Biochemist: Which surface does this 81-residue minibinder cover on its target, a DUF3572 domain-containing protein from Methylobacterium?

The target sequence is: MKRKSQSFTRGKAPRGGIPGRAEAEALAGAVFGFVTGDPARLMRFMDHAGLSPASLREAAESPDLLVGLLDHVVSDEELLLACAEAIGEAPERITLAWRRLGPPEPESFGA

The starting binder is: SLEKVFKKFMKDFLKFLIELLKENPDDPEVLDFAETMIRLKSKVLGPYFPIFSKLVKFLDENPDASAEELIAELEKELAEA

Backbone model:
């Protein structure tokens, strides 16, 4: 199990430990609330995701929306650090929550 | 705790929607966006806060609600939160 997962357990353990599934879901919910509770952050997420207000309704039917929002946050260091501070969590715990809830597939190098 | 964080973010969201609707009271696209966001919040955060289920119930029971009517409901829930 851990030896099949890549390297997320190789780094320094975050404060508060490695989140289990239920805790990762709660962290994702907090990240979602952080982004969608502020107009500027919401607008940047929608732009990042290629979403309009009209297409948001359709996107909201997919669990991929939450995963995409997490991806947006963890891919933007400034946003990740702001989110971590607002939630009172280590940034690494947010990254680990993203990995636990996201697809395990790592190696797209379409760069 | 995350419970306090969720409550803060929920209040910020309600204030955001109230202001958005007040600034755009005659724009049906803004009203539709607000309703979409309420339904999305219910899907994601409903397990943590029954307020979003209450708001979705309001929307389902009042499909023709105006921006003013939705604002009044949002303000009521914010005051009770």
């Amino acid at each position: 199990m851990k030896r099949k997962s890549q390297s997320f357990t190789r780094g320094k353990a975050p404060r508060g430990g490695i989140p289990g599934r239920a805790e990762a879901e709660a962290l994702a919910g907090a990240v979602f609330g952080f982004v969608t509770g502020d107009p500027a952050r919401l607008m940047r997420f929608m732009d990042h995701a290629g979403l309009s207000p009209a297409s948001l309704r359709e996107a909201a039917e997919s669990p991929d929306l939450l995963v995409g929002l997490l991806d947006h946050v963890v891919s933007d260091e400034e946003l990740l650090l702001a989110c971590a501070e607002a939630i009172g969590e280590a940034p690494e715990r947010i990254t680990l929550a993203w990995r636990r809830l996201g697809p395990p597939e790592p190696e797209s190098f379409g760069a | 705790s995350l419970e306090k964080v969720f409550k803060k973010f929920m209040k910020d969201f309600l204030k955001f929607l109230i202001e958005l609707l007040k600034e755009n009271p005659d724009d049906p696209e803004v009203l539709d966006f607000a309703e979409t966001m309420i339904r999305l919040k219910s899907k994601v955060l409903g397990p943590y806060f029954p307020i979003f289920s209450k708001l979705v119930k309001f929307l389902d029971e009042n499909p023709d609600a105006s921006a003013e009517e939705l604002i009044a409901e949002l303000e009521k829930e914010l005051a009770e939160a």

Structural biologist: It covers a mostly helical, largely nonpolar face. The binder's first helix follows the target from Ala26 to Leu42 and also meets Ile87. Its second helix lies over target Phe32, Leu56 and their neighbours, reaching the charged Arg57 and Glu61. All structures and outcomes here are computed rather than measured, with each change judged from a predicted interface.

Biochemist: What happens on changing phenylalanine 6 to methionine, in the binder's first helix?

Structural biologist: Predicted affinity increases greatly, and this mutant becomes the parent sequence, the one that further changes build on. Phenylalanine rests against target Ala26, Gly29 and Ala30, while methionine keeps only the last two. Elsewhere, binder Leu2 and Phe13 gain contacts, and Phe16 and Phe33 lose some. Glycine and alanine make a shallow surface, which a flexible chain may fit better than a rigid ring.

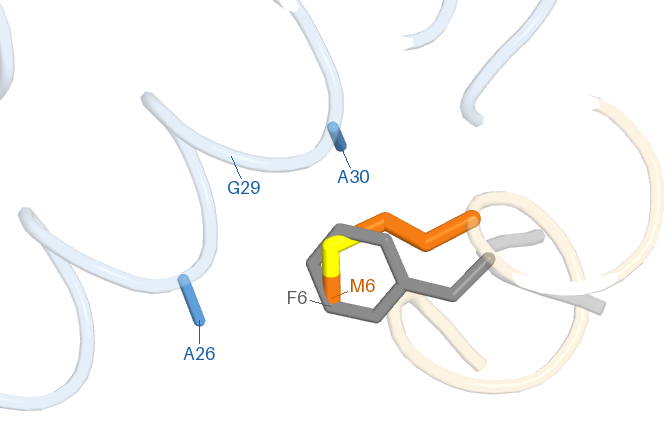
Phenylalanine 6 (gray) to methionine (orange), with target Ala26, Gly29 and Ala30 (blue). These views use one predicted model apiece and draw its polar contacts as dashes; only those that persist from model to model count as bonds in the text.

Biochemist: And lysine 43 to leucine, in the second helix?

Structural biologist: That ranks far worse, so lysine stays. In the parent sequence it forms a salt bridge with target Glu61. Leucine lies against target Ala60 and Glu61, but cannot pair with the acid and probably suits this polar spot poorly.

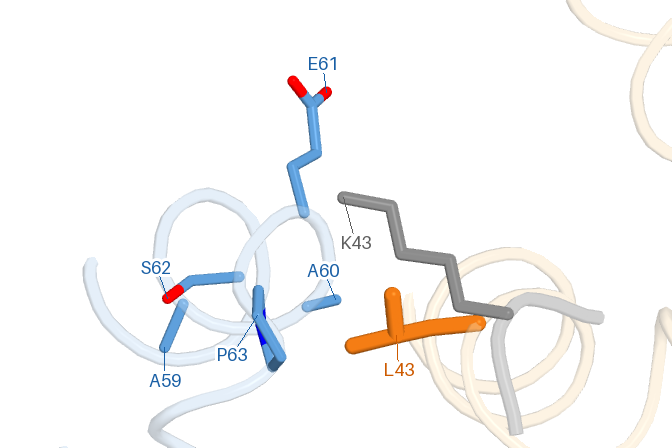
Lysine 43 to leucine, with target Ala60, Glu61 and their neighbours.

Biochemist: How about phenylalanine 16 to tryptophan, in the first helix?

Structural biologist: The modelled interaction gets stronger, and Trp16 joins Met6 in the parent sequence. Phenylalanine touches only target Pro39. Tryptophan spreads over Gly37, Pro39 and Leu42, and hydrogen-bonds to the backbone of target Thr36. Both its broader ring and its NH donor, which phenylalanine lacks, plausibly help. Binder Asp12 also settles against target Gly37.

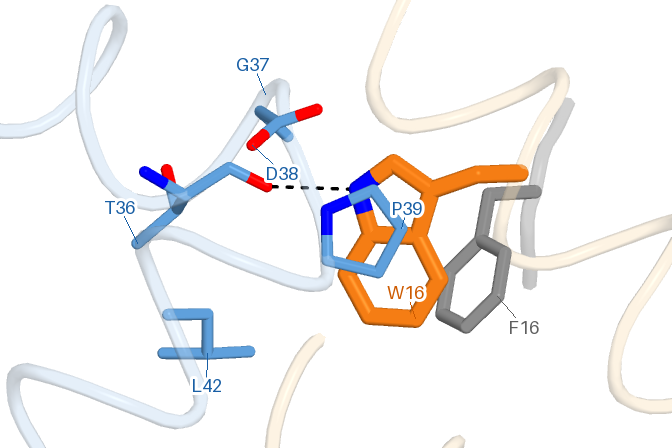
Phenylalanine 16 to tryptophan, with target Thr36, Gly37, Pro39 and Leu42.

Biochemist: What about aspartate 12 to asparagine, one turn away?

Structural biologist: It is predicted to weaken binding and is not kept. Aspartate sits against target Gly37, which asparagine only grazes. Binder Trp16 also loses its backbone hydrogen bond and its own Gly37 contact, so the cost may come from unsettling that neighbour.

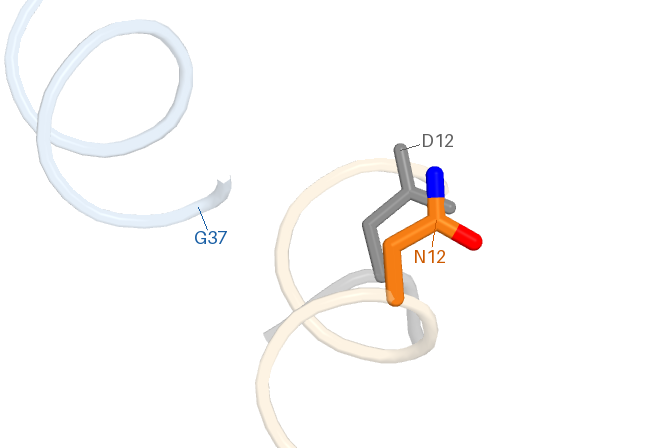
Aspartate 12 to asparagine, beside target Gly37.

Biochemist: On the same helix, what does lysine 8 to arginine do?

Structural biologist: Predicted affinity hardly moves, and lysine remains. It has no stable partner on the target, whereas arginine reaches the backbone of target Ala86 with a hydrogen bond. Such a bond may do little more than replace one with water.

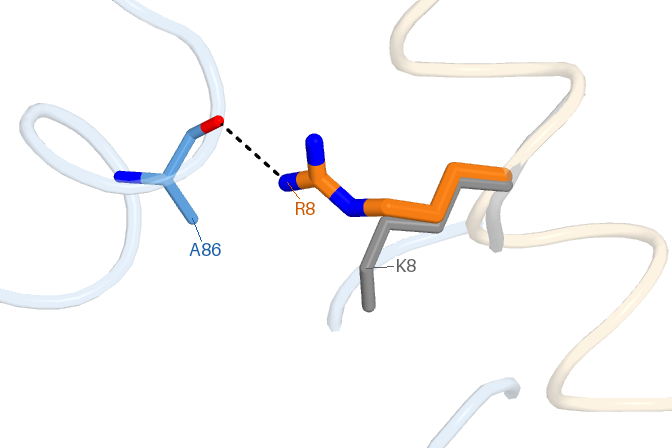
Lysine 8 to arginine, beside target Ala86.

Biochemist: How does threonine 36 to lysine fare, in the binder's second helix?

Structural biologist: It is predicted to be severely damaging and is dropped. Threonine nestles against target Leu56 and Arg57 and hydrogen-bonds to the arginine. The mutant cannot be placed reliably on the target, so its contacts are unknown. A long side chain may simply not fit, and a positive charge near Arg57 could add to the trouble.

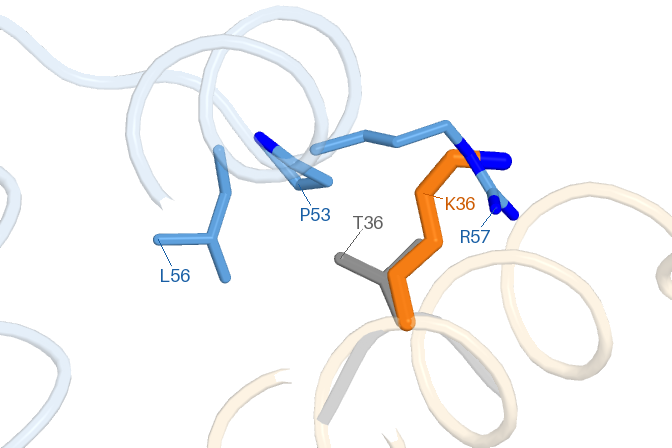
Threonine 36 to lysine, overlaid on the parent sequence's pose, with target Pro53, Leu56 and Arg57.

Biochemist: And tyrosine 48 to histidine, farther along that helix?

Structural biologist: The mutant ranks about the same, so tyrosine stays. Tyrosine touches target Ala26 and hydrogen-bonds to its backbone, while histidine makes no lasting contact. Either those interactions add little, or a new hydrogen bond from binder Lys43 to the backbone of target Glu61 compensates.

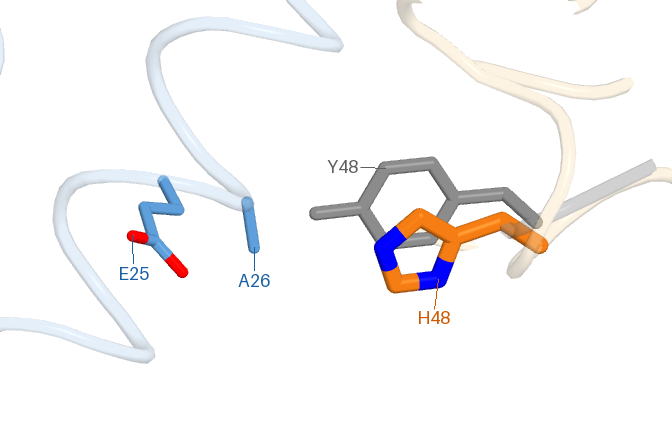
Tyrosine 48 to histidine, with target Glu25 and Ala26.

Biochemist: Back in the first helix, what about methionine 6 to valine?

Structural biologist: Predicted affinity decreases, and methionine is retained. Valine keeps target Ala30 but loses Gly29. Binder Asp12 and Trp16 also slip off target Gly37, and the tryptophan's hydrogen bond goes, though other contacts appear. A short, branched chain seems to lack the reach for this shallow patch.

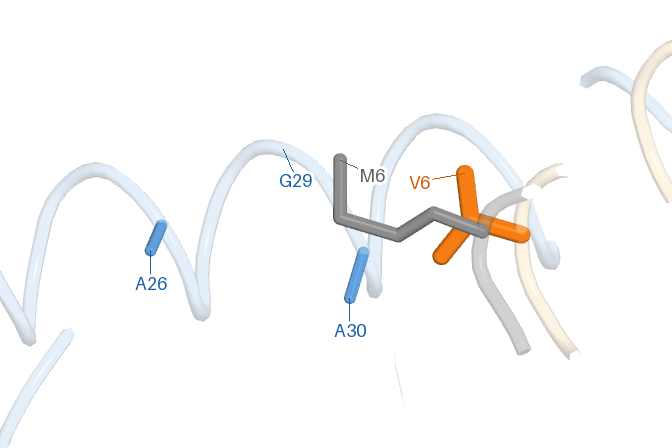
Methionine 6 to valine, with target Ala26, Gly29 and Ala30.

Biochemist: What comes of methionine 37 to phenylalanine, in the second helix?

Structural biologist: The modelled interaction gets much weaker, so the change is discarded. Phenylalanine keeps methionine's contacts with target Thr36 and Leu42 and adds Leu56, while binder Asp12 leaves target Gly37. These contacts hardly explain so large a drop; perhaps the rigid ring fits awkwardly between the helices.

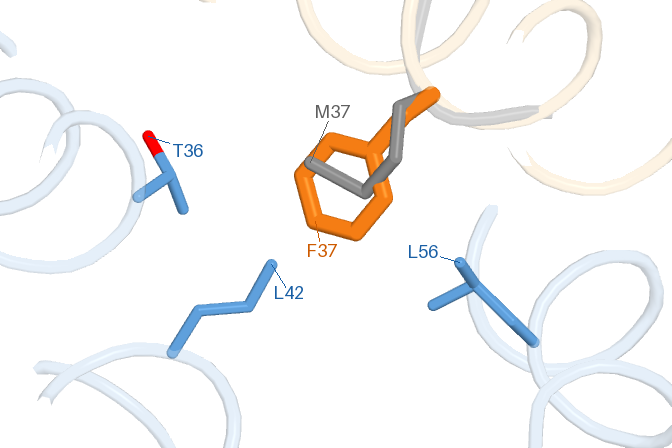
Methionine 37 to phenylalanine, with target Thr36, Leu42 and Leu56.

Biochemist: And leucine 45 to histidine, two turns on?

Structural biologist: That is predicted to be tolerated, without a gain, so leucine remains. Both side chains lie against target Gly29 and Phe32. Histidine adds a hydrogen bond to the Gly29 backbone, while binder Tyr48 loses its packing against target Ala26. The site apparently accepts some polarity.

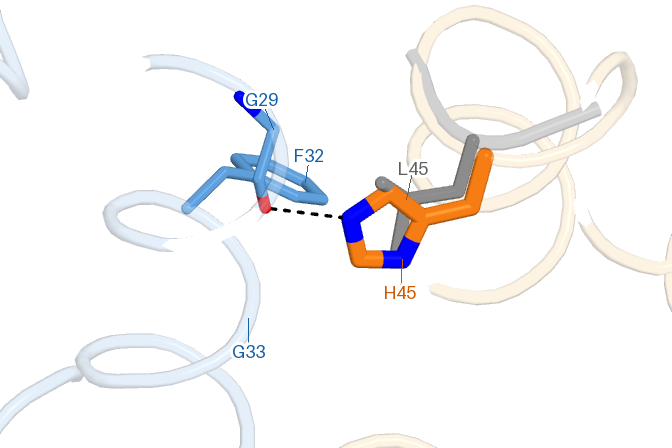
Leucine 45 to histidine, with target Gly29, Phe32 and Gly33.

Biochemist: What does aspartate 32 to alanine do, earlier in that helix?

Structural biologist: It leaves predicted binding much as it is, and the parent sequence stands. Aspartate forms a salt bridge with target Arg57, which alanine scarcely reaches. The attraction may only just repay the cost of drawing both charges away from water.

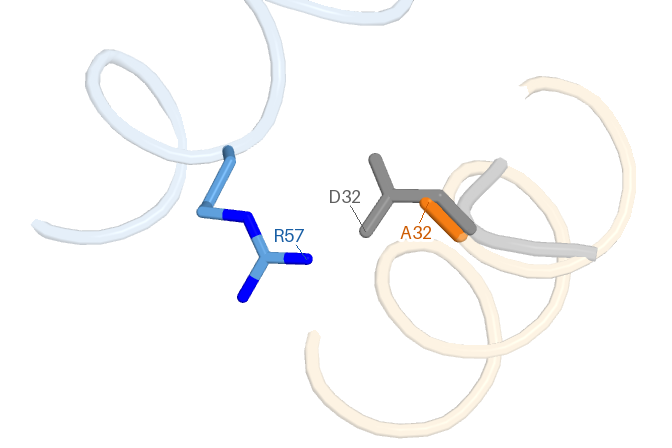
Aspartate 32 to alanine, beside target Arg57.

Biochemist: How does methionine 37 to leucine compare?

Structural biologist: It ranks about level with the parent sequence and is not adopted. Leucine keeps target Leu42 and trades target Thr36 for Leu56, while binder Phe33 picks up target Met43. Since phenylalanine at position 37 also reaches Leu56, shape probably matters more here than that contact, with aliphatic chains fitting where a ring struggles.

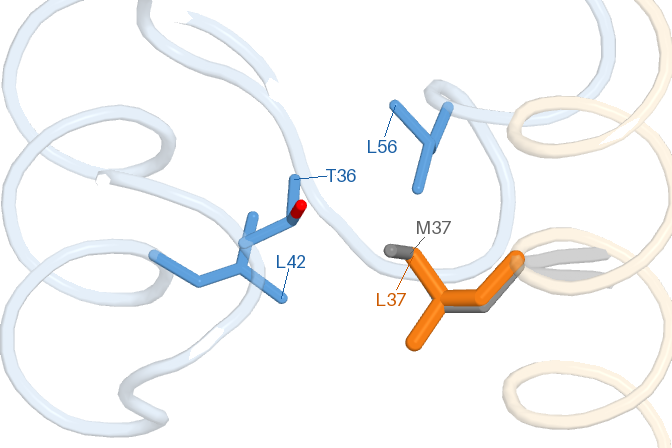
Methionine 37 to leucine, with target Thr36, Leu42 and Leu56.

Biochemist: What about leucine 45 to alanine?

Structural biologist: The modelled interaction is about as strong as before, and leucine stays. Alanine gives up the contacts with target Gly29 and Phe32 and finds no steady replacement. Taken with the histidine mutant, this suggests that position 45 contributes little despite touching the target.

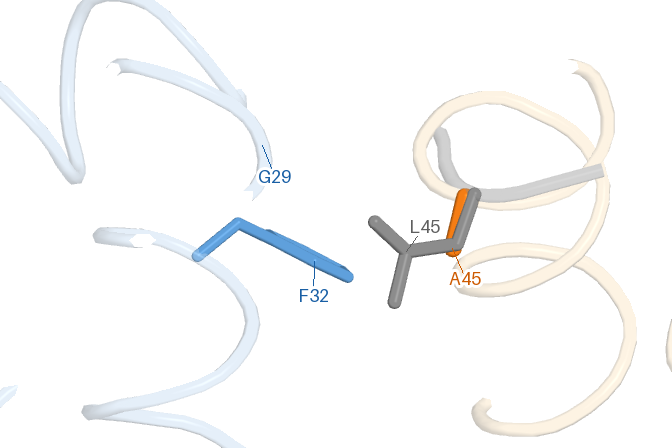
Leucine 45 to alanine, with target Gly29 and Phe32.

Biochemist: And the binder's threonine 36 to glutamate?

Structural biologist: Predicted affinity decreases sharply, so threonine is kept. Glutamate makes a salt bridge with target Arg57 but loses threonine's contact with Leu56, and binder Asp12 comes off target Gly37. With both lysine and glutamate faring badly, the likely need is a compact, uncharged residue that can sit beside the target's leucine.

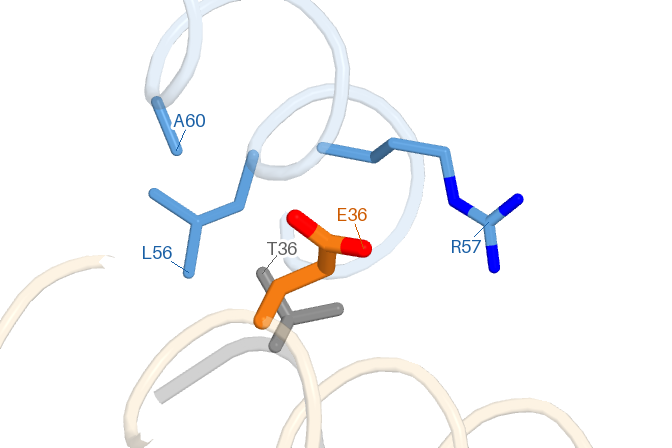
Threonine 36 to glutamate, with target Leu56, Arg57 and Ala60.

Biochemist: In the first helix, how does valine 5 to methionine fare?

Structural biologist: It is predicted to be tolerated but no better, and is not carried forward. Valine touches target Ile87. Methionine extends to Ala86 as well, and binder Leu2 also meets Ile87. Valine seems to cover enough of this nonpolar patch already.

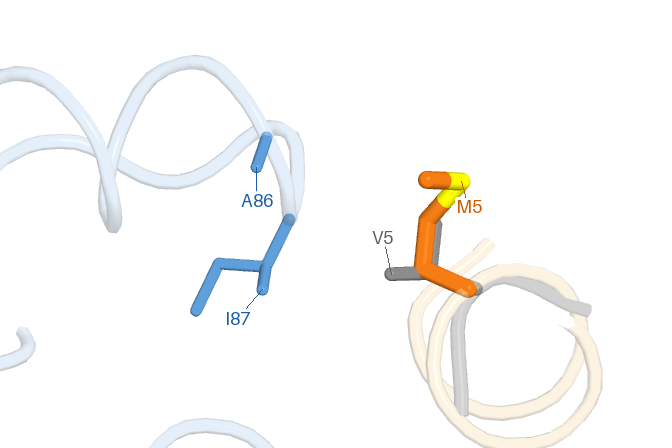
Valine 5 to methionine, with target Ala86 and Ile87.

Biochemist: And lysine 15 to arginine, on the same helix?

Structural biologist: The ranking is essentially unchanged, so lysine remains. Neither side chain makes a persistent contact with the target, and the positive charge is preserved, so there is little for the interface to respond to.

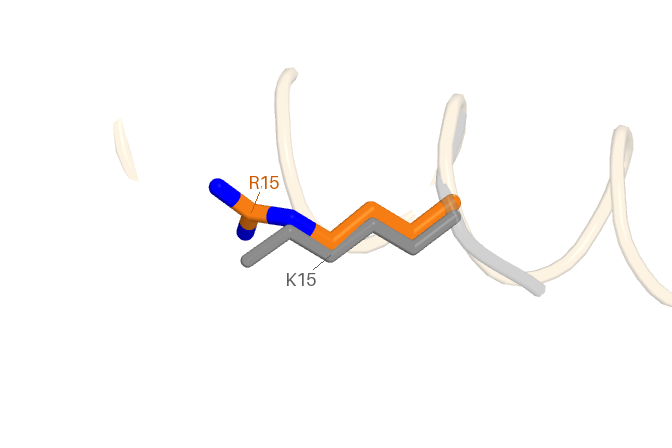
Lysine 15 to arginine, with no target residue near enough to draw.

Biochemist: What happens with lysine 43 to tyrosine, in the second helix?

Structural biologist: It is predicted to weaken binding greatly and is set aside. In the current parent sequence, lysine only brushes target Ala60 and Glu61, whereas tyrosine leans on Pro63. Contacts shift far away too: binder Leu2 leaves target Ala30, Asp12 leaves target Gly37, and Trp16 loses its hydrogen bond. A lost salt bridge therefore cannot explain both mutants at position 43. Leucine and tyrosine each add packing here, which might disturb how the binder sits.

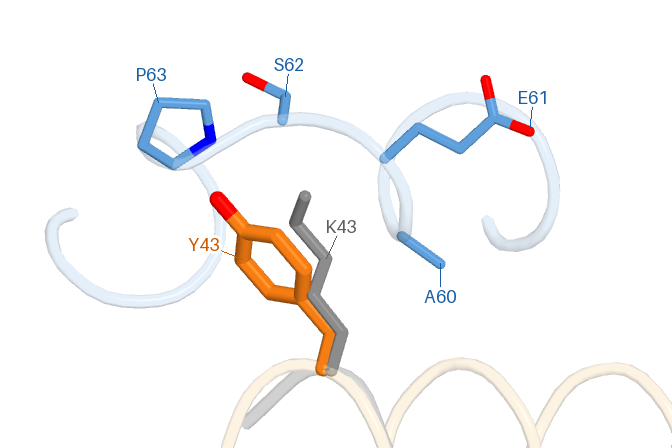
Lysine 43 to tyrosine, with target Ala60, Glu61, Ser62 and Pro63.

Biochemist: What about leucine 2 to glutamine, at the start of the first helix?

Structural biologist: This mutant ranks far worse, and leucine is retained. Leucine covers target Ala26 and Ala30, while glutamine only skims Leu27, Ala30 and Glu89. Along the binder helix, Met6, Asp12 and Trp16 all lose interactions. A polar amide is a poor partner for alanine methyl groups, so the leucine probably helps hold this helix down.

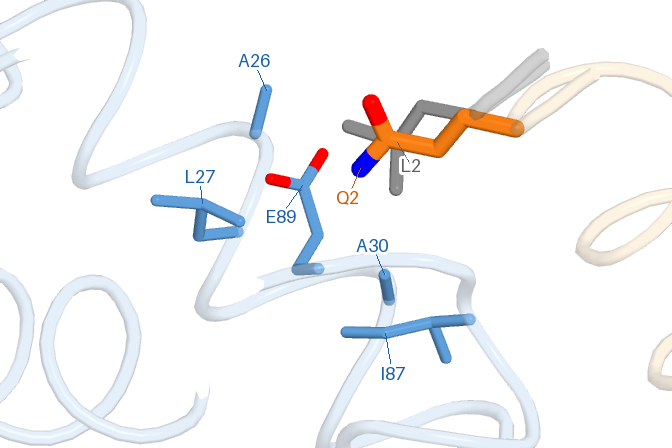
Leucine 2 to glutamine, with target Ala26, Leu27, Ala30, Ile87 and Glu89.

Biochemist: Which design comes out best overall?

Structural biologist: The one combining phenylalanine 6 to methionine with phenylalanine 16 to tryptophan. It ranks far better than the starting binder, and its interface is predicted with confidence.

Its sequence is: SLEKVMKKFMKDFLKWLIELLKENPDDPEVLDFAETMIRLKSKVLGPYFPIFSKLVKFLDENPDASAEELIAELEKELAEA

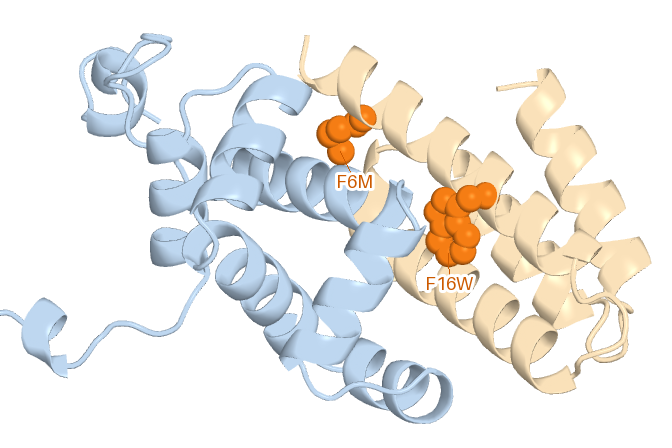
The final complex, with the target pale blue, the binder pale orange, and binder Met6 and Trp16 as orange spheres.

Biochemist: So what does this target want from a binder?

Structural biologist: On the first helix, the predictions favor nonpolar chains over the target's alanine and glycine patch: leucine at position 2, and flexible methionine at 6 rather than phenylalanine or valine. At 16 they favor tryptophan, which covers target Gly37, Pro39 and Leu42 and bonds to the backbone, with aspartate preferred to asparagine nearby at 12.

On the second helix, they favor compact threonine at 36 against target Leu56 and Arg57, methionine or leucine at 37 against target Leu42, and lysine at 43 near target Glu61. Binder Phe9, Phe33, Leu40 and Val44 supply further nonpolar contact, though no mutant tests them. Positions 5, 8, 15, 32, 45 and 48 accept the substitutions tried.

The changes predicted to be most damaging are a polar amide at 2, a long charged chain at 36, an aromatic ring at 37, and leucine or tyrosine at 43. An added hydrogen bond or salt bridge is not enough by itself; the predictions chiefly favor side chains whose size and shape suit the surface beneath them.